Mutating a nanobody against a Spizellomyces MEKHLA domain

The starting design was a 121-residue nanobody (VHH) directed at a MEKHLA domain-containing protein from Spizellomyces, possibly represented here by a single domain. All structures and outcomes were computed, and no binding was measured.

Target sequence: MWYHTPTTLGNVHRAIVSFHHYFNQTLVPFTARPSKNELLKVADTVYALPFIFLTHTGTPTGGHDPIYNFGNEKALSVFGRTPAELLQFPSRLSAGPDERTRREDFMREVAVKGCVKDYDCIRVKKDGSPLKMWDGYVWNVRDESGEIVGQAAMFKKWQDQ

Starting nanobody: QVQLQESGGGLVQAGGSLRLSCAASGRTFSDLNFGWYRQAPGKERELVATISYDGYTHYADSVRGRFTIARDNAKNTVYLQMNSLNPEDTAVYYCNAIEDRSIFAPLIDYWGQGTQVTVSS

Here is the predicted structure of the unmutated complex.
Amino acid sequence: MWYHTPTTLGNVHRAIVSFHHYFNQTLVPFTARPSKNELLKVADTVYALPFIFLTHTGTPTGGHDPIYNFGNEKALSVFGRTPAELLQFPSRLSAGPDERTRREDFMREVAVKGCVKDYDCIRVKKDGSPLKMWDGYVWNVRDESGEIVGQAAMFKKWQDQ
Amino acid sequence: QVQLQESGGGLVQAGGSLRLSCAASGRTFSDLNFGWYRQAPGKERELVATISYDGYTHYADSVRGRFTIARDNAKNTVYLQMNSLNPEDTAVYYCNAIEDRSIFAPLIDYWGQGTQVTVSS
């Protein structure tokens, strides 16, 4: 599987642990200090979830738009992207909009609280067509020391617009 | 900020052709996704065609094979070539642009004021 690299397995596990930390819910069973086989099982379970699930290595206060470093099977299918296209989603979009956008307000909430739920948005599929996503969760991904190393998102509902 | 200005609408007989243009002003044209939408009287606005920042396209079934969306990044312009027009294509056509940078932030979209297309029998 394309996501079976040590770095990606670690990031997915941290996203799952962080979900439990912020929302007091367990999305996928995990252990705090996983073996390699436990990391594989968590990642394979997340990959097969019937929800859109994405992670990246940026922070909410970063100056550049993040590059997605993992998308599960549902996310890839719904957005119409291959794993290679997801990993190559370029940083040329890194120049942020001005401070008056709703992106700034959302990034401030996630920076202060570390998470948000009941999030909805409209996003663009590979072919440029709009996709509404809702019943969503966004949270900071923490490493073992509590440092923010990325963000994750999950959406339980979506519809082509 | 992106501003969109449609042009090229008008009256045309059934079977005819029109080419709509959407001129975009702004510094991020090559990063934007564009679409054409239309709204006939008494109907909801519907998607006609889209073109992603990297050139992939989508068409509504009702226009596939008759309409072509294209972008010219050098001229900051998106086009909708409409062939084999019929009276059911009569509507106000709107240009839309989407700046979709991150799922962690709301989408930023822009709309033109619309251009009327009227197809007579």

Residues are numbered sequentially along each chain, without an antibody numbering scheme. The binder's CDR3 lay along the target strand bearing I122, R123 and V124, with binder I103 and F104 reaching a largely hydrophobic surface around target L54, V138 and A153. CDR2 covered the target's K126 to S129 turn, and CDR1 touched target L93 and V124. Each trial was compared with the baseline, the best design up to that point.

Trial 1. A105G, in CDR3, ranked worse. The alanine's backbone had hydrogen-bonded to target R123, and the variant had no reliable binding pose. Glycine can make the same bond, so its added flexibility may have unsettled the loop.

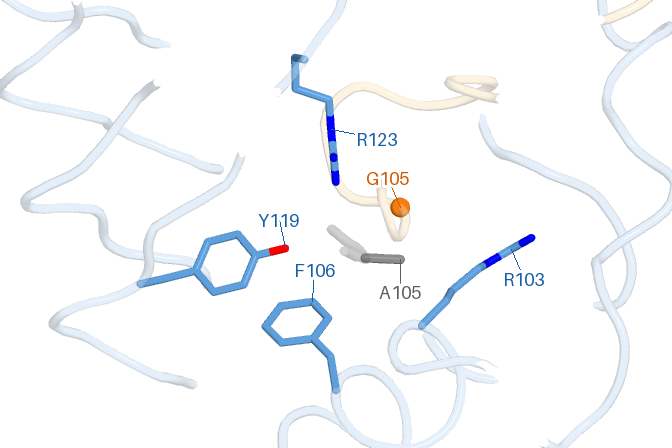
A105G near target R123 and Y119, overlaid on the baseline pose, with the old side chain gray, the new one orange and target residues blue. In every panel, a dashed line is a polar contact in that particular model; the text counts only contacts that most of the models share.

Trial 2. Together, the CDR3 mutations F104A, P106S and L107F ranked far worse. F104 had packed against target H56, V138 and Q151 to A153, P106 against target R103, and L107 against target I122 and R123. No convincing pose remained. Losing the large ring at 104 was a plausible cause, although the mutations could not be separated.

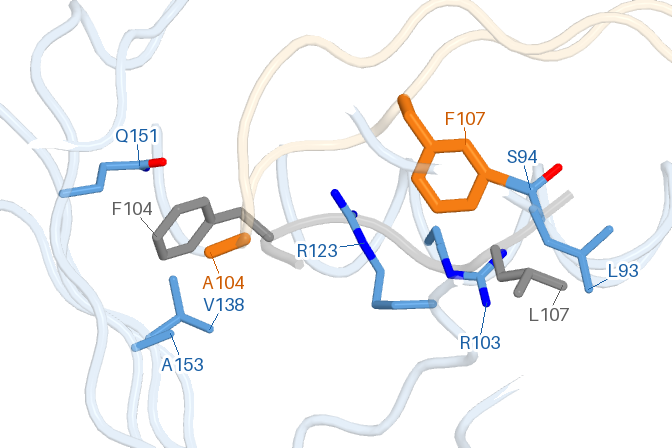
F104A and L107F, with target R123, V138, Q151 and A153.

Trial 3. Y53L in CDR2, with D100Y and R101Y in CDR3, ranked worse. Y53 had contacted target F89 and R92, while D100 and R101 had formed salt bridges to target R123 and D65. The variant removed both charges and crowded the loop with rings, but its uncertain placement left the cause open.

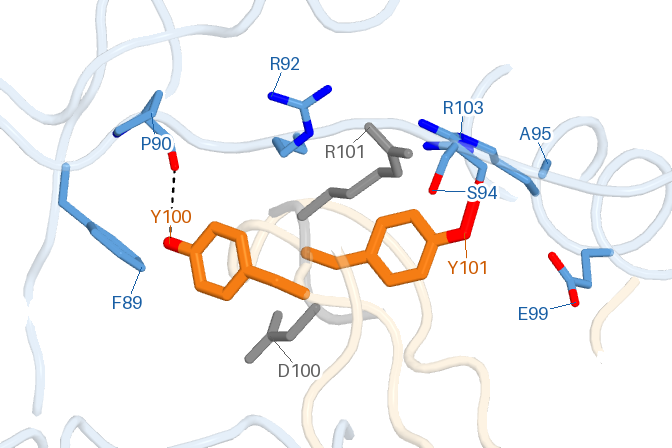
R101Y and D100Y, with target F89, P90 and R92.

Trial 4. Combining D31S (CDR1), I51L (CDR2) and L107I (CDR3) gave a design that ranked worse. D31 had rested on target L93, I51 had grazed target D127 and G128, and L107 had lain against target I122 and R123. These contacts did not explain why such modest changes left no dependable pose.

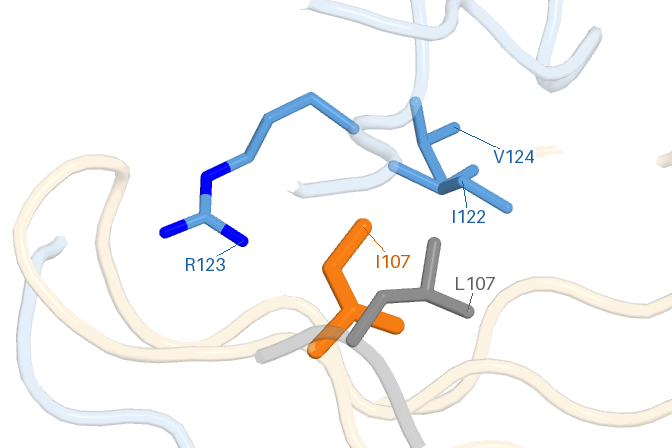
L107I, with target I122, R123 and V124.

Trial 5. T50L in CDR2, plus R101F and I103M in CDR3, ranked worse. T50 had hydrogen-bonded to the backbone of target D127 and S129, which a leucine side chain cannot do. The variant also gave up the R101 salt bridge and the branched side chain against target L54, and it could not be placed reliably.

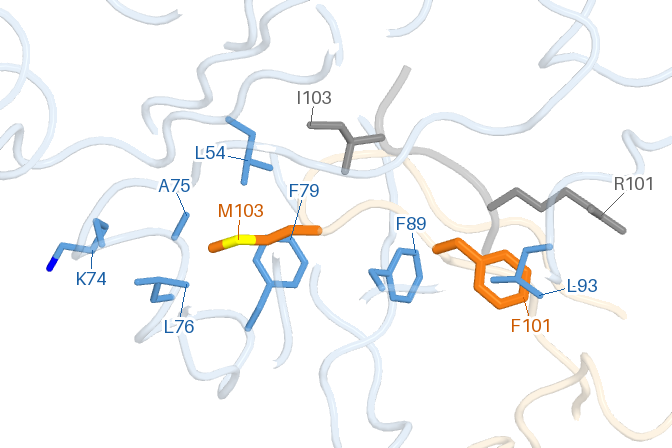
I103M and R101F, overlaid on the baseline pose, with target L54, F89 and L93.

Trial 6. E99L, in CDR3, ranked better and became the baseline. The glutamate had had no consistent partner, whereas leucine packed against target L93, suggesting that a nonpolar group suited this spot. Binder S102 and I103 gained contacts with target P66 and C121 respectively, while binder S52 and Y56 lost packing against target D127.

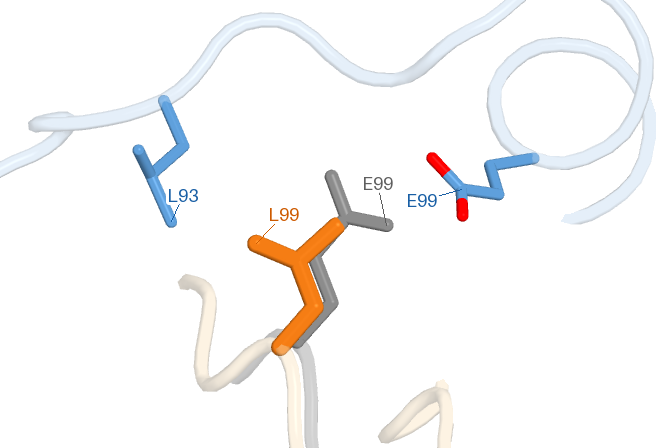
Binder mutation E99L, with target L93 and E99.

Trial 7. On its own, the CDR3 mutation L107F ranked worse and was dropped. The ring kept leucine's contact with target I122 but traded target R123 for R103, and binder S102 left target P66. The larger side chain may have shifted the loop.

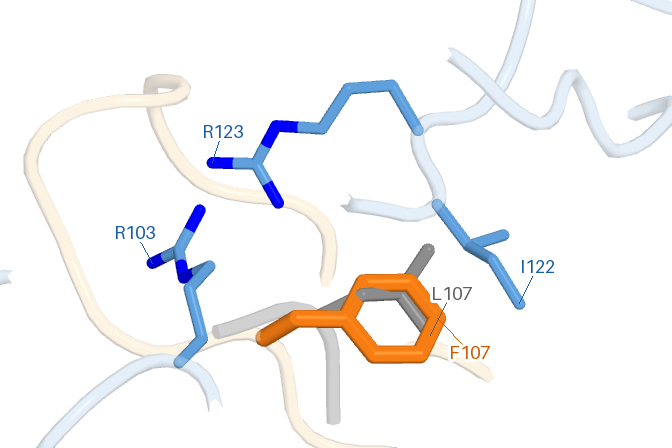
L107F, with target R103, I122 and R123.

Trial 8. I103V, in CDR3, ranked better and was kept. Valine retained packing against target L54, C121 and F155 and the backbone bonds to target Y68 and Y119, while giving up target R123 and A153 and packing on Y68. Binder D100 and F104 gained target F89 and T55 respectively, although binder S102 lost target P66. The shorter side chain perhaps let the loop seat more comfortably.

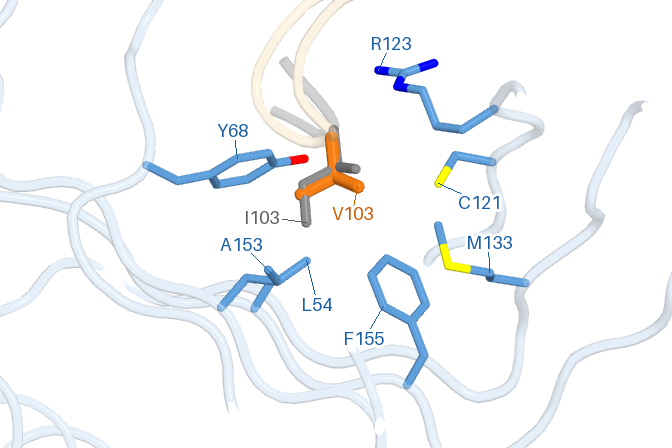
I103V, with target L54, Y68, C121 and F155.

Trial 9. Y56F in CDR2, with D100S and L107F in CDR3, ranked better, and all three were carried forward. F56 covered target K126 and D127 as tyrosine had. S100 kept target F89 but lost the aspartate's contacts with target V124 and its salt bridge, by then to target R81. F107 stayed on target I122 and added a backbone bond to target E104. Binder F104 and P106 also reached target L54 and M107 respectively, while binder V103 lost packing on target Y68. Since L107F alone had ranked worse, either its context mattered or the other mutations outweighed it.

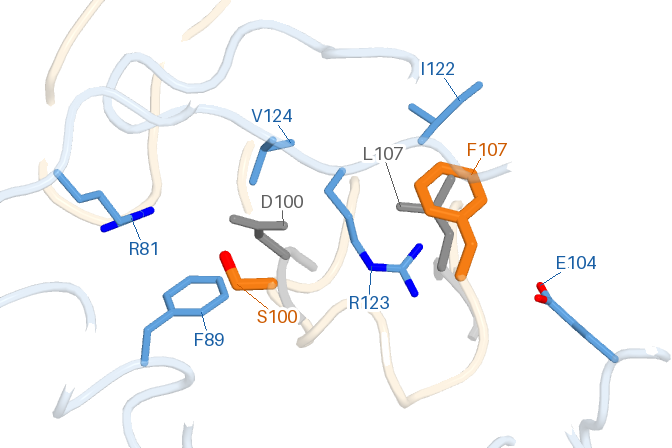
D100S and L107F, with target R81, F89, E104 and I122.

Trial 10. The set D54E (CDR2), R101V and D109E (both CDR3) ranked better and formed the next baseline. D54 had only brushed target K126, but the longer glutamate made a salt bridge to target R81. V101 replaced the salt bridge to target D65 with packing on D65 and R123, keeping its backbone bond to R123. Position 109, previously without a stable contact, gained a backbone bond to target T101. Binder D31 lost target L93, and binder F107 lost its bond to target E104. No single mutation could be credited.

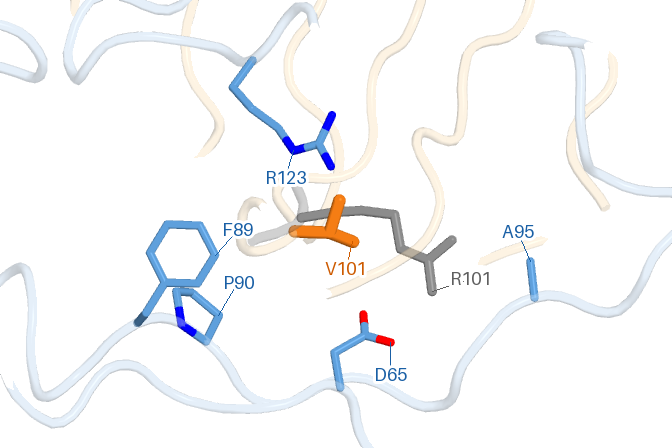
R101V, with target D65 and R123.

Trial 11. F104H, in CDR3, ranked far worse. Phenylalanine had filled a pocket lined by target L54, T55, H56, Y68, V138 and Q151 to A153, and histidine yielded no trustworthy pose. Its smaller, polar ring was probably ill suited to burial there.

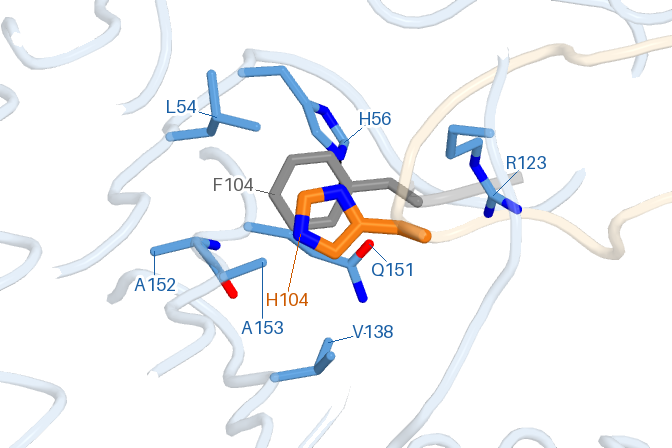
F104H, with target L54, H56, V138 and A153.

Trial 12. A variant with L99Q, V103F and A105V, all in CDR3, ranked far worse. Q99, like the leucine by this stage, made only glancing contact near target R92. F103 touched more of the target, including C121, M133 and A153, but its backbone bond moved from target Y119 to R123. V105 lost packing on target D65, binder V101 lost its bond to target R123, and binder S102 left target Y68. The extra bulk may have displaced the loop.

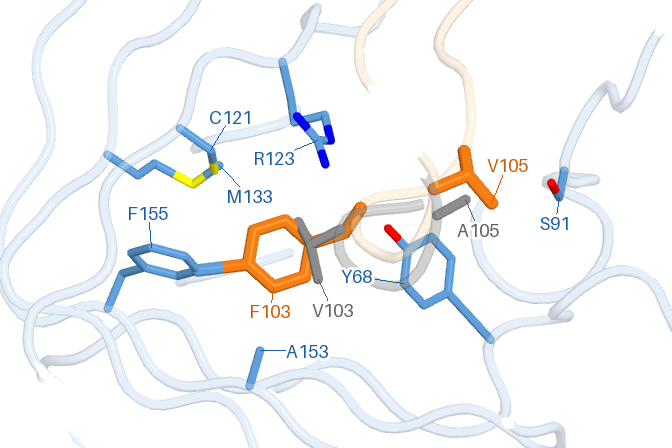
V103F and A105V, with target Y68, C121, R123 and M133.

Trial 13. S52T in CDR2, with V101F and F104D in CDR3, ranked far worse. S52 had hydrogen-bonded to the backbone of target K126, V101 had packed on target D65 and R123, and F104 had occupied the pocket. No credible pose emerged. Burying a carboxylate there seemed the likeliest problem, though it was not tested alone.

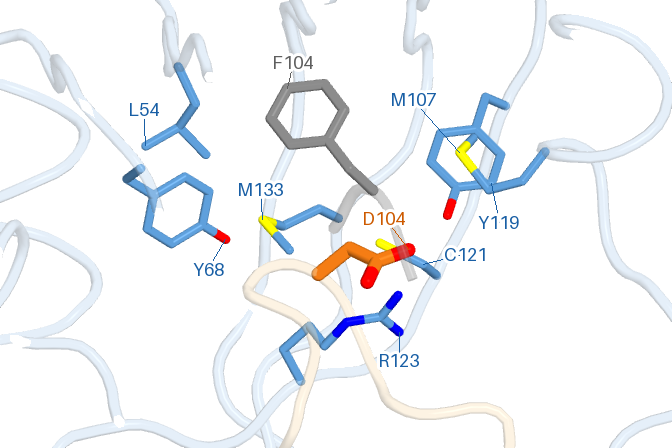
F104D, overlaid on the baseline pose, with target L54, Y68 and M107.

Trial 14. The CDR1 mutation N33D ranked far worse. Asparagine had made only marginal contact with target V124, yet the variant lacked a reliable pose. That contact did not account for so large an effect; the amide may have helped support the binder's own loops.

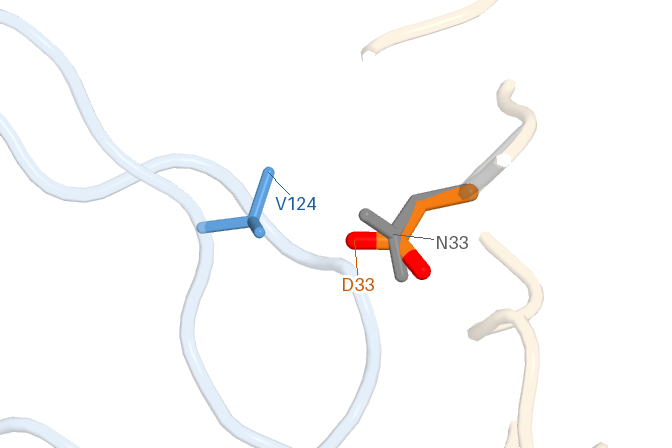
N33D, overlaid on the baseline pose, with target V124.

Trial 15. N33T in CDR1, together with I108Y and Y110F in CDR3, ranked far worse. T33 packed on target G128. Positions 108 and 110 had only skimmed target E99 and T101; now both rings packed on E99, and Y108 also bonded to its backbone and touched target R102. These gains did not explain the decline, which may again have reflected the loss of N33.

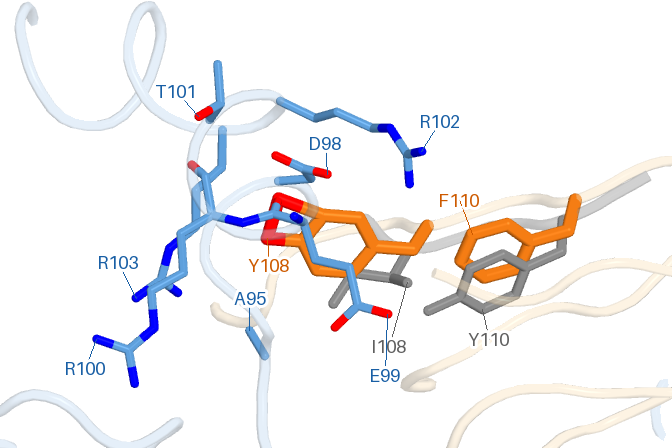
I108Y and Y110F, with target E99, T101 and R102.

Trial 16. With H58Y in CDR2, the design ranked worse. Both rings packed against target D127 and S129, so the contacts offered no explanation. Histidine's smaller size may have suited this polar turn.

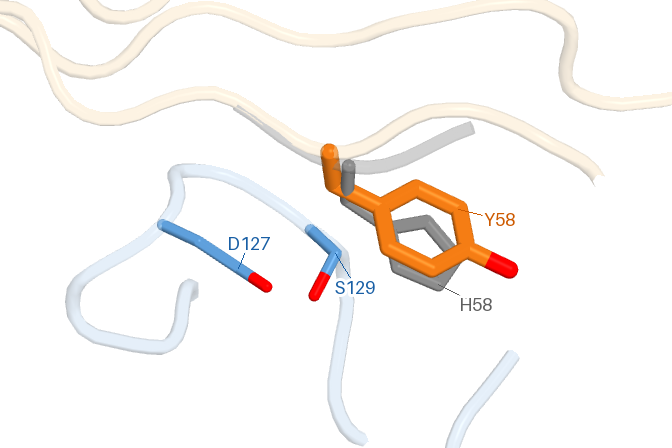
H58Y, with target D127 and S129.

Trial 17. F104W, in CDR3, ranked far worse. Tryptophan kept most pocket contacts but lost target V138 and gained P66. Binder V101 lost its packing and backbone bond with target R123, and the backbone bond of binder V103 moved from target Y119 to R123. As similar shifts had appeared in trial 12, an oversized ring probably pushed the loop out of place.

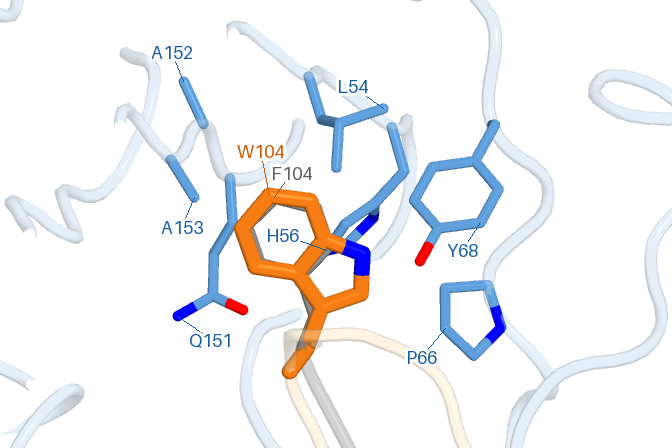
F104W, with target L54, H56, P66 and Y68.

The best design was that of trial 10, carrying D54E, Y56F, E99L, D100S, R101V, I103V, L107F and D109E. It ranked far better than the start, and its interface was predicted with confidence.

Final nanobody: QVQLQESGGGLVQAGGSLRLSCAASGRTFSDLNFGWYRQAPGKERELVATISYEGFTHYADSVRGRFTIARDNAKNTVYLQMNSLNPEDTAVYYCNAILSVSVFAPFIEYWGQGTQVTVSS

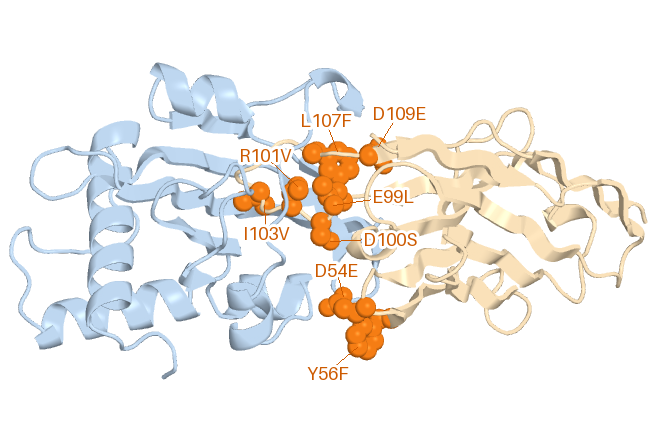
The final complex, with the target pale blue, the binder pale orange and the mutated side chains as orange spheres.

For this target, the predictions favored a CDR3 held by backbone bonds to target Y68, Y119 and R123, with phenylalanine at binder position 104 filling the adjoining pocket. Smaller, larger and polar replacements there all ranked far worse. They favored valine at 103, alanine over glycine at 105 and leucine over glutamate at 99. On weaker evidence from combined mutations, they favored a compact residue at 101 and a glutamate at 54 reaching target R81. In CDR2, the best design kept the hydroxyls of T50 and S52 against the target's K126 to S129 turn, with histidine preferred to tyrosine at 58. The predictions argued against replacing binder N33 and against large rings at 101 or 103, since added contacts alone did not ensure a better rank.